User: What is this binder aimed at, and how does the starting design sit?

Target: MEIASRKADLYKVGFGAPAQNDQIVRDAELALAAIFDQIEDDLGPVTRGIDDLALVNGPASLPVAVVIANSLLQRYGVVAVFDPKMSGYVVSASSSPAMPVGMVIPA

Starting binder: NNMRIFVYDRDPDGDEDGDVLYAFDFDSGGRIVRHKRVLAKDLGLTEADVISNPDEVFDLLMELLEEDALQ

Computed backbone of the complex, before any changes:
Amino acid sequence: MEIASRKADLYKVGFGAPAQNDQIVRDAELALAAIFDQIEDDLGPVTRGIDDLALVNGPASLPVAVVIANSLLQRYGVVAVFDPKMSGYVVSASSSPAMPVGMVIPA
Amino acid sequence: NNMRIFVYDRDPDGDEDGDVLYAFDFDSGGRIVRHKRVLAKDLGLTEADVISNPDEVFDLLMELLEEDALQ
């Protein structure tokens, strides 16, 4: 299914050095807030609605992925997370009737 | 530096120079220590390159970010 005229942003997460998950989880919320501030400083305020999609690609542990998704839902109506078995992004949280939870968006 | 993130922003209303890539490097407290903004077209990257091959794009962007840090 094509996400027609709506743009999807991609957040690709990685790590420069090994770290413990409890440390990474605490830092991830602050990191996403800093990213949003930096991008809004660059582009100005961006209006997003219930049909706007954020894609998340790892590697990230489950705790980190949940923190990232929670932060993104403050700006996006839909969050989909990459699943290598599906070769696509699985909608994991959604306010959009067009993109229900469990829908697979091909990579 | 624990986390590194790139963001592919496909939001420009179509009257800009195209899609933007942001690369971010963080300290162990979640603060940005380095960042870089570049147009995807200036790296020769299409939407398909980024969405289908994000690991390769990640490596490229982080290498560019580290090259700037050597100044």

Reply: The target is a Parcubacteria protein containing a CRISPR ring nuclease SSO1393-like domain. The 71-residue minibinder pairs its first strand with the target's backbone from Leu10 to Gly16. Its sheet covers the target's helical face around Ile35, Gln38, Ile39 and Asp42, while its second helix meets target Lys12. All structures and outcomes here are predictions, with no measured affinities behind them. Each step changes the binder's baseline, the best design so far.

User: Would p.Phe24Tyr+p.Asp27Lys+p.Val50Tyr disrupt binding?

Reply: Yes, predicted binding falls sharply. Tyr24 still rests on target Ile35 and Gln38, while positions 27 and 50 hardly engage. Binder Val7 and Tyr22 lose contact with target Ile39, suggesting looser hydrophobic packing, though the cause is unclear.

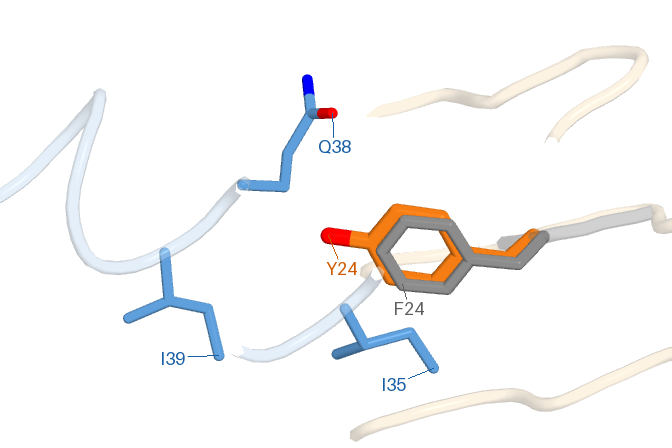
p.Phe24Tyr beside target Ile35, Gln38 and Ile39, with old side chains gray, new ones orange and target residues blue. Here and below, any dashes link polar atoms that lie close in one sampled model; only those that persist from model to model count as bonds in the text.

User: Does p.Asn2His+p.Tyr8Ile+p.Phe26Asn disrupt association with the target?

Reply: Yes, severely, in the model. His2 adds contacts with target Ala17 and Ala19, and Ile8 keeps target Leu10. Asn26 retains target Ala31 but loses Ile35; a polar amide may suit that hydrophobic patch poorly.

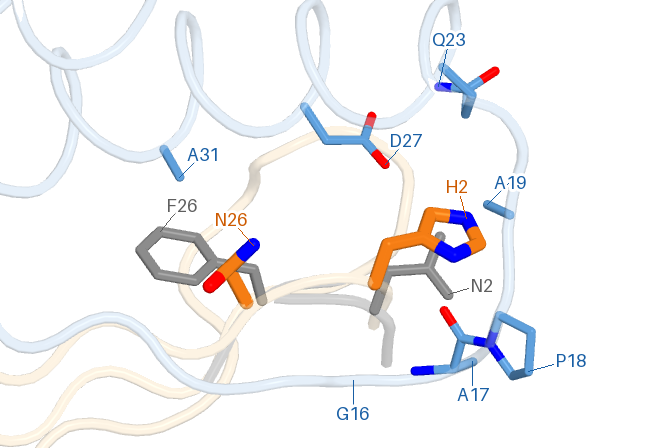
p.Asn2His and p.Phe26Asn near target Ala17, Ala19 and Ala31.

User: Is p.Tyr8Leu+p.His35Tyr favourable for binding?

Reply: Yes, it is predicted to be favourable and becomes the baseline. On the first strand, Leu8 preserves the backbone pairing and packing with target Leu10. On the third, Tyr35 adds hydrogen bonds to target Gln38 and Asp42, where histidine only packed against Gln38. Its longer reach plausibly helps, though neither change is tested alone.

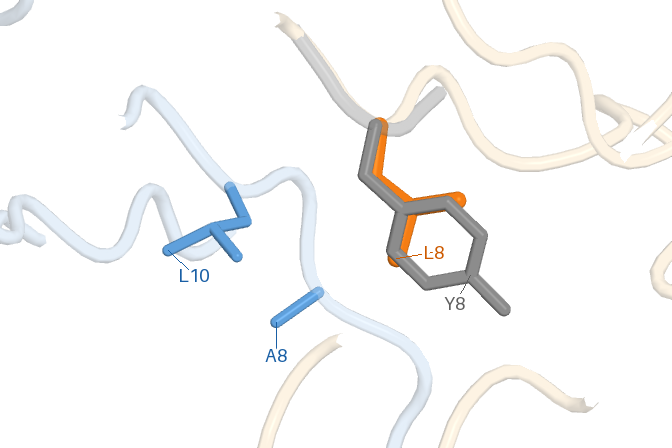
p.Tyr8Leu beside target Ala8 and Leu10.

User: Would p.Arg4Leu+p.Val7Ala disrupt binding?

Reply: Yes, the computed loss is large. The first strand slips: Leu4 turns to target Val13 and Ile35, and binder Met3 takes over its backbone bond to target Gly14. Ala7 loses valine's packing on target Tyr11 and Ile35. The altered hydrophobic pattern may favour a different register.

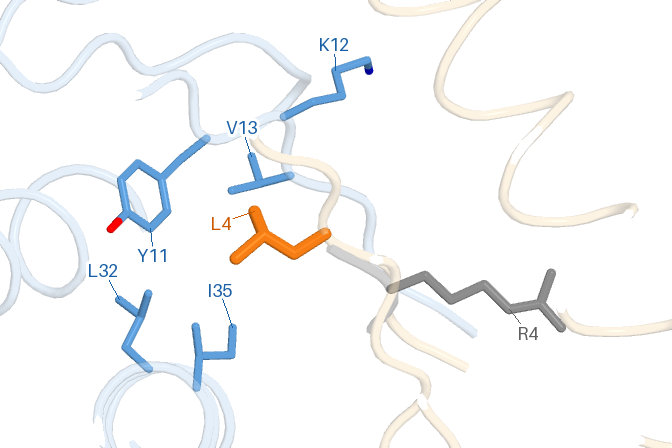
p.Arg4Leu near target Lys12, Val13 and Ile35, with the old binder laid onto the new pose.

User: Does p.Val7Phe+p.Leu8Tyr+p.Phe24Leu disrupt association?

Reply: Yes, predicted association is much weaker. Phe7 keeps target Tyr11 but trades Ile35 for Asp9 and Leu43, and Leu24 loses target Gln38. Tyr8 holds target Leu10 as before. Redistributing bulk across the sheet may spoil its fit.

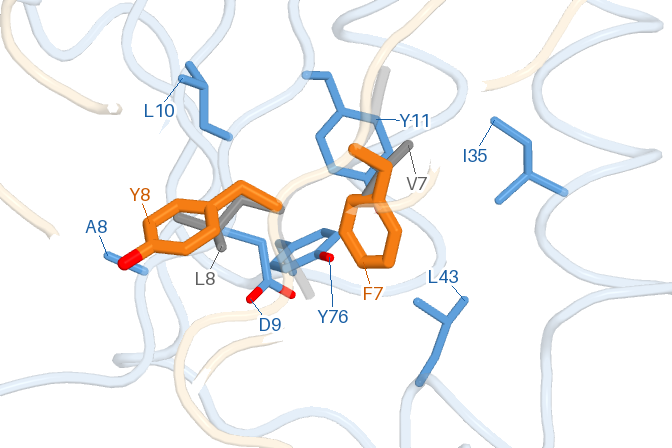
p.Val7Phe and p.Leu8Tyr near target Leu10, Tyr11 and Leu43.

User: Is p.Leu8Val+p.Tyr22Lys+p.Ser28Val favourable?

Reply: No, it is predicted to be strongly unfavourable. On the second strand, Lys22 forms a salt bridge with target Asp42 but gives up tyrosine's packing on target Ile39, Asp42 and Leu43, probably a poor exchange. Val8 keeps its contacts, and Val28 stays peripheral.

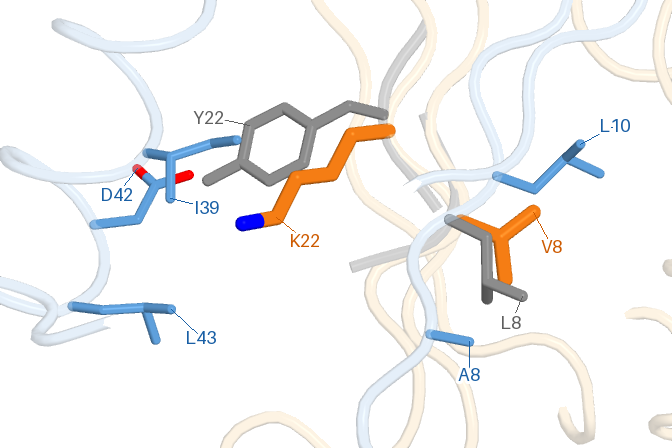
p.Tyr22Lys and p.Leu8Val near target Leu10, Ile39, Asp42 and Leu43.

User: Would p.Gly14Trp+p.Glu16Ser disrupt binding?

Reply: Yes, modelled binding drops steeply. Trp14 reaches target Leu43 and position 16 stays unengaged, while binder Arg10 and Pro54 lose target Lys7 and Lys12, respectively. The loop may need glycine's flexibility, but the contacts leave that open.

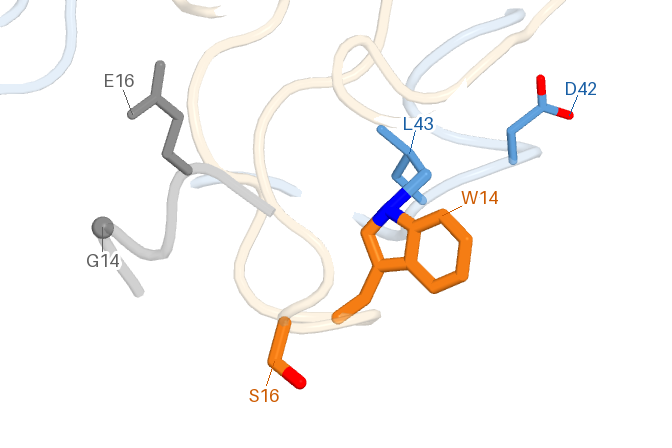
p.Gly14Trp and p.Glu16Ser with target Asp42 and Leu43, the old binder laid onto the new pose.

User: Does p.Leu8Tyr+p.Tyr22Ile+p.Tyr35His disrupt association?

Reply: Yes, the prediction is weaker. Ile22 only grazes target Ile39 and Leu43, and both it and His35 lack the tyrosines' hydrogen bonds to target Asp42. Tyr8 keeps target Leu10. The thinner grip on the helix likely matters.

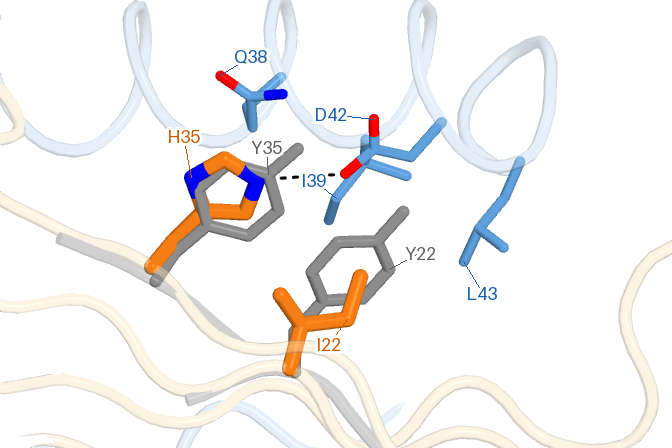
p.Tyr22Ile and p.Tyr35His near target Gln38, Ile39, Asp42 and Leu43.

User: Is p.Asp9Tyr+p.Phe24Tyr+p.Arg37His favourable?

Reply: It is predicted to be neutral, so the baseline stays. Tyr9 removes a like-charge pairing with target Asp9 and packs against target Ile39, Leu43, Val46 and Arg48. Tyr24 hydrogen-bonds to target Gln38. However, His37 loses the salt bridge to target Asp42, and binder Tyr35 loses its hydrogen bonds, so gains and losses may cancel.

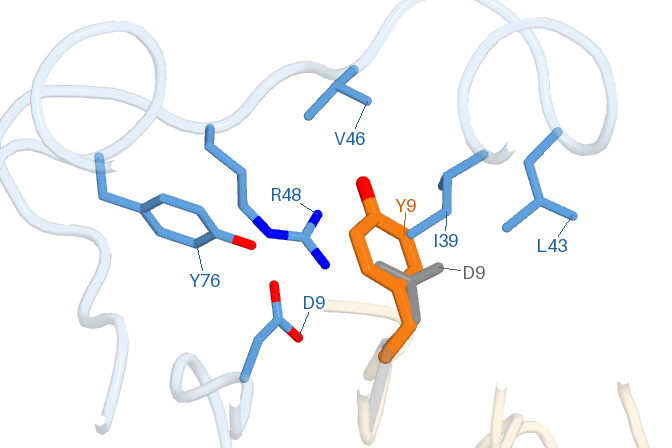
p.Asp9Tyr among target Asp9, Ile39, Leu43, Val46 and Arg48.

User: Would p.Asn1Ser+p.Phe6Met+p.Phe26Ile disrupt binding?

Reply: No, it enhances predicted binding and becomes the baseline. Ser1 remains peripheral, Met6 keeps target Lys12 but drops Leu10, and Ile26 keeps target Ala31 but drops Ile35. Binder Val20, Phe24 and Ile32 gain contacts with target Leu43, Ile39 and Ile35, respectively. Smaller hydrophobic side chains may let the sheet settle better, though no single change can be credited.

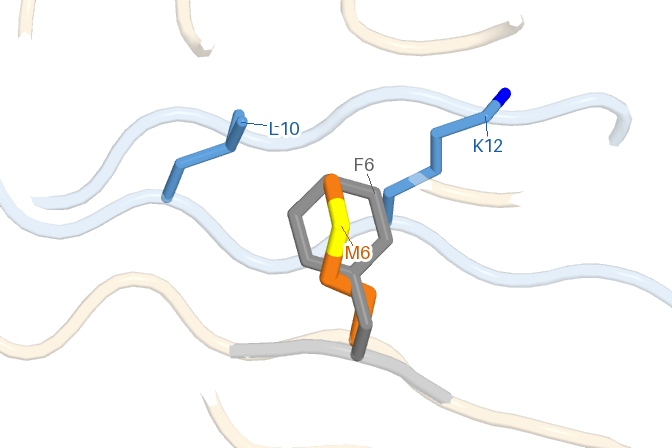
p.Phe6Met beside target Leu10 and Lys12.

User: Does p.Arg4Gln+p.Val20Thr+p.Arg37Lys disrupt association?

Reply: No, predicted association is about the same, and the baseline stays. Gln4 keeps the backbone bond to target Gly14, and Thr20, shaped like valine, still meets target Leu43. Lys37 touches target Asp42 without the salt bridge, which seems dispensable here.

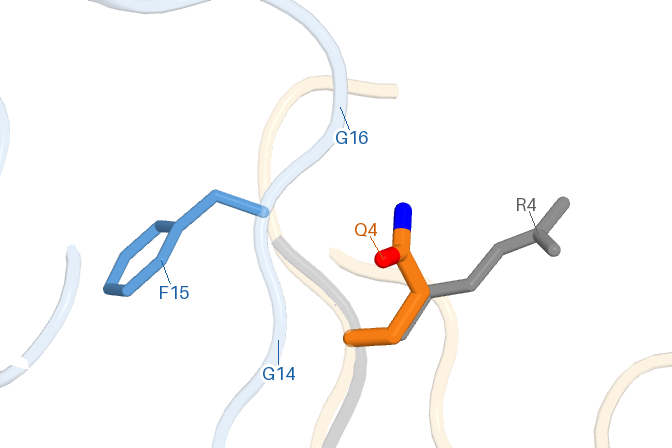
p.Arg4Gln beside target Gly14, Phe15 and Gly16.

User: Is p.Arg4Gln+p.Val20Thr+p.Phe58Ser favourable?

Reply: It is neutral in the model and is not kept. Gln4 pairs as before, while Thr20 only brushes target Leu43. On the second helix, Ser58 gives up phenylalanine's packing on target Lys12, Val13 and Gly14, suggesting that this contact is secondary.

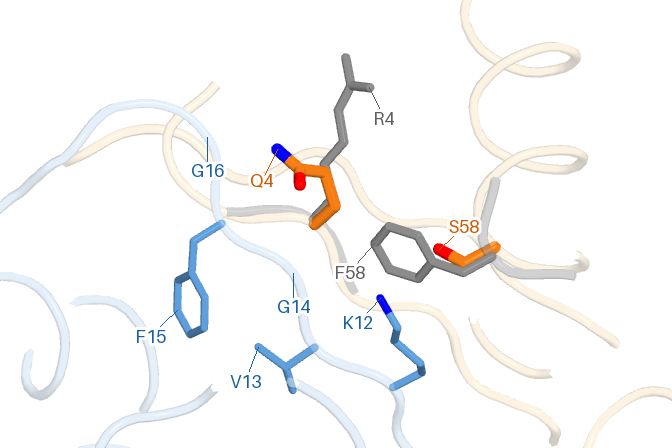
p.Arg4Gln and p.Phe58Ser near target Lys12, Val13 and Gly14.

User: Would p.Gly29Lys+p.Tyr35Gln disrupt binding?

Reply: Yes, binding is expected to weaken. Loop position 29 remains marginal. Gln35 still touches target Gln38 but loses both hydrogen bonds, and binder Val20 and Tyr22 leave target Leu43. The ring may help seat the sheet.

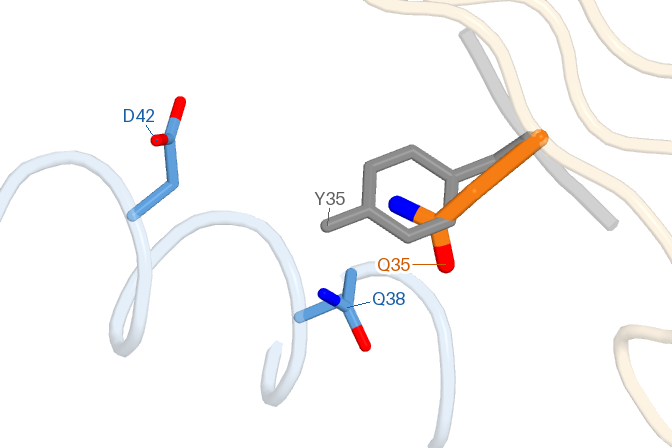
p.Tyr35Gln beside target Gln38 and Asp42.

User: Does p.Met3Lys+p.Arg10His+p.Tyr22Val disrupt association?

Reply: Yes, computed association is weaker. His10 gains backbone bonds around target Ile3 to Ala8, but Lys3 keeps only target Phe15, losing Asp27 and Ala28. Val22 makes no lasting contact, probably being too short to reach the helix.

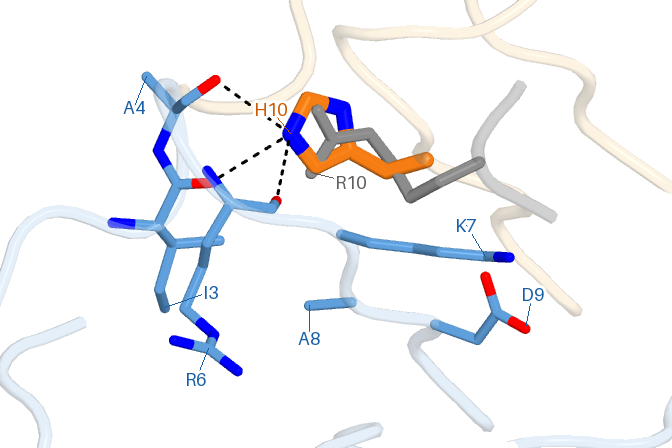
p.Arg10His near target Ile3, Ala4, Arg6, Ala8 and Asp9.

User: Is p.Asp27Ala+p.Pro54Ala favourable?

Reply: The prediction is neutral, leaving the baseline in place. Binder position 27 had little contact to lose, and Ala54 only skims target Lys12, where proline packed. Neither seems to carry much of the interface.

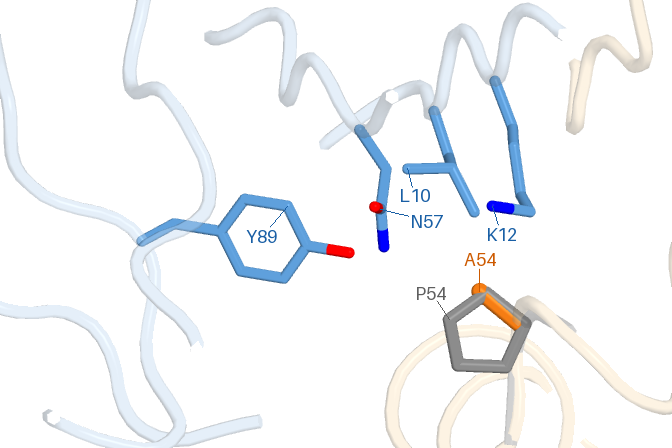
p.Pro54Ala near target Leu10, Lys12, Asn57 and Tyr89.

User: Would p.Asn2Ala+p.Arg4Gln disrupt binding?

Reply: No, modelled binding looks undisturbed, and the baseline stands. Both positions keep their bonds to target Gly16 and Gly14. These run through the backbone, which probably explains the tolerance.

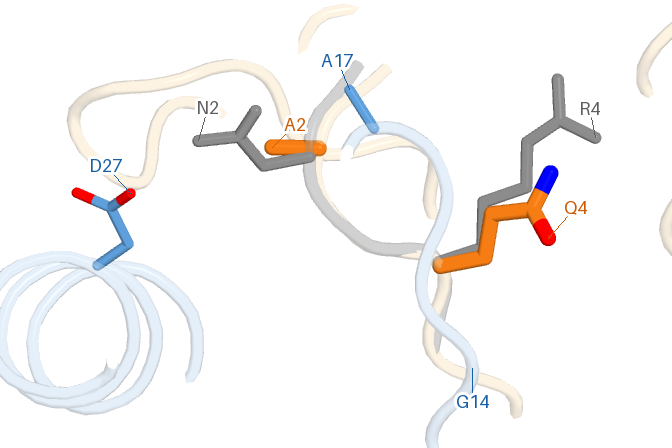
p.Asn2Ala and p.Arg4Gln near target Gly14, Ala17 and Asp27.

User: Does p.Asn2Tyr+p.Asp13Met disrupt association?

Reply: No, predicted association is essentially unaffected, and the baseline is retained. Tyr2 adds packing on target Ala19, Ile24 and Asp27, plus a hydrogen bond to that aspartate, while loop position 13 stays unengaged. Why the extra contacts bring no gain is unclear.

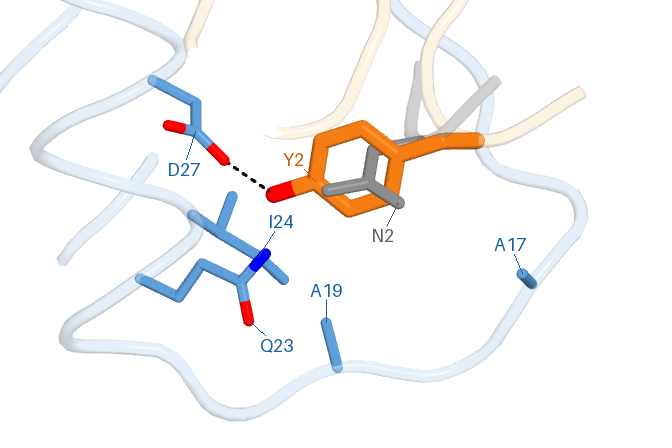
p.Asn2Tyr near target Ala19, Ile24 and Asp27.

User: Is p.Ser1Gln+p.Pro12Ala+p.Phe24Gln favourable?

Reply: No, it is strongly unfavourable in the model. The pose shifts, and Gln24 keeps target Ile35 but exchanges Gln38 and Ile39 for Ala31. Positions 1 and 12 have little contact either way. Losing the ring over the helix is a plausible cause, though proline may also brace its loop.

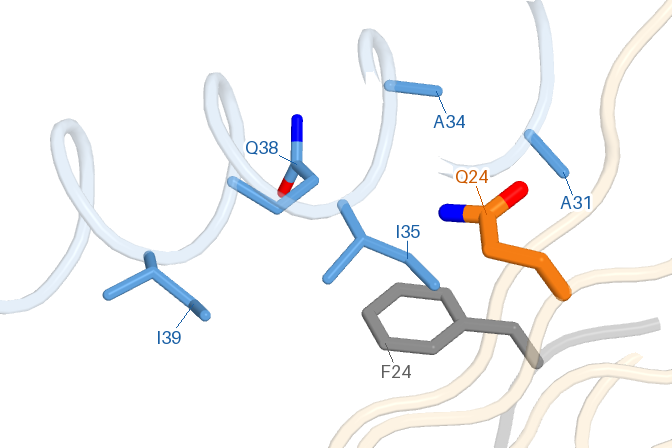
p.Phe24Gln near target Ala31, Ile35, Gln38 and Ile39.

User: Would p.Leu8Gly+p.Tyr35Trp disrupt binding?

Reply: Yes, predicted binding declines. Gly8 keeps its backbone bond but cannot pack on target Leu10, and glycine tends to destabilise strands. Trp35 holds target Gln38 but loses Asp42, perhaps for want of the hydroxyl.

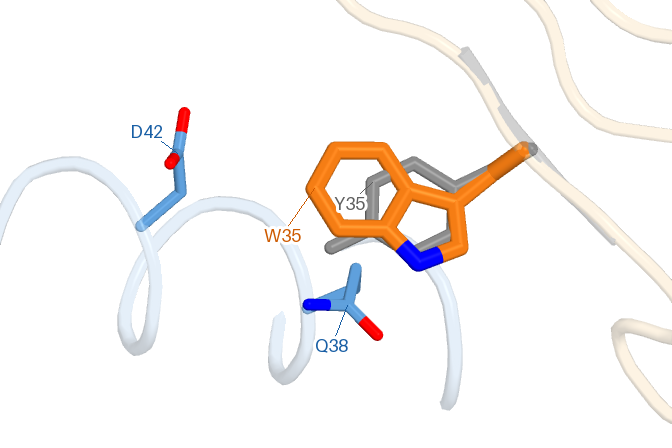
p.Tyr35Trp beside target Gln38 and Asp42.

User: Which design is best overall?

Reply: The one carrying p.Asn1Ser+p.Phe6Met+p.Tyr8Leu+p.Phe26Ile+p.His35Tyr. It is predicted to bind better than the start, with a confidently modelled interface.

Final binder: SNMRIMVLDRDPDGDEDGDVLYAFDIDSGGRIVRYKRVLAKDLGLTEADVISNPDEVFDLLMELLEEDALQ

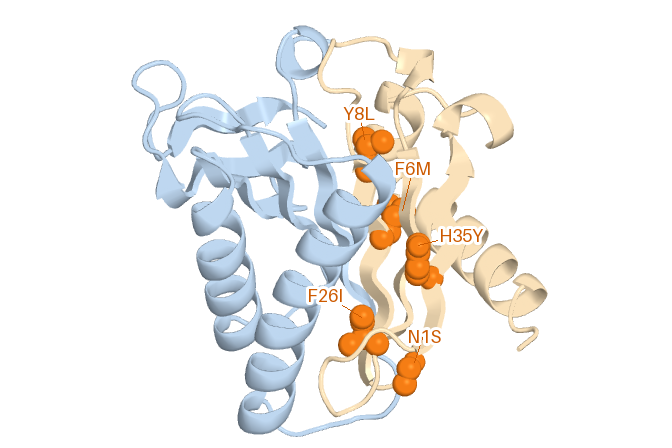
The final complex, with the target pale blue, the binder pale orange and side chains differing from the start as orange spheres.

User: What does this target want from a binder?

Reply: The predictions favour an edge strand whose positions 2, 4, 6 and 8 pair with the backbone of target Gly16, Gly14, Lys12 and Leu10. Position 2 accepts varied side chains, and position 4 accepts arginine or glutamine. Hydrophobic Met3, Ile5 and Val7 pack between the target's strand and helix, with Met6 and Leu8 on the binder strand's other face.

Over the target's helix, they favour a ring at binder position 24 against Ile35 and Ile39, a compact hydrophobic residue at 26 against Ala31, and tyrosines at 22 and 35, which combine packing with hydrogen bonds to Asp42. Binder positions 37, 54 and 58 appear more forgiving.

Since the changes come in groups, individual effects remain inferences. The modelled results argue against replacing either tyrosine, resizing Val7, putting leucine at 4, glycine at 8 or tryptophan at 14, and placing polar amides at 24 or 26.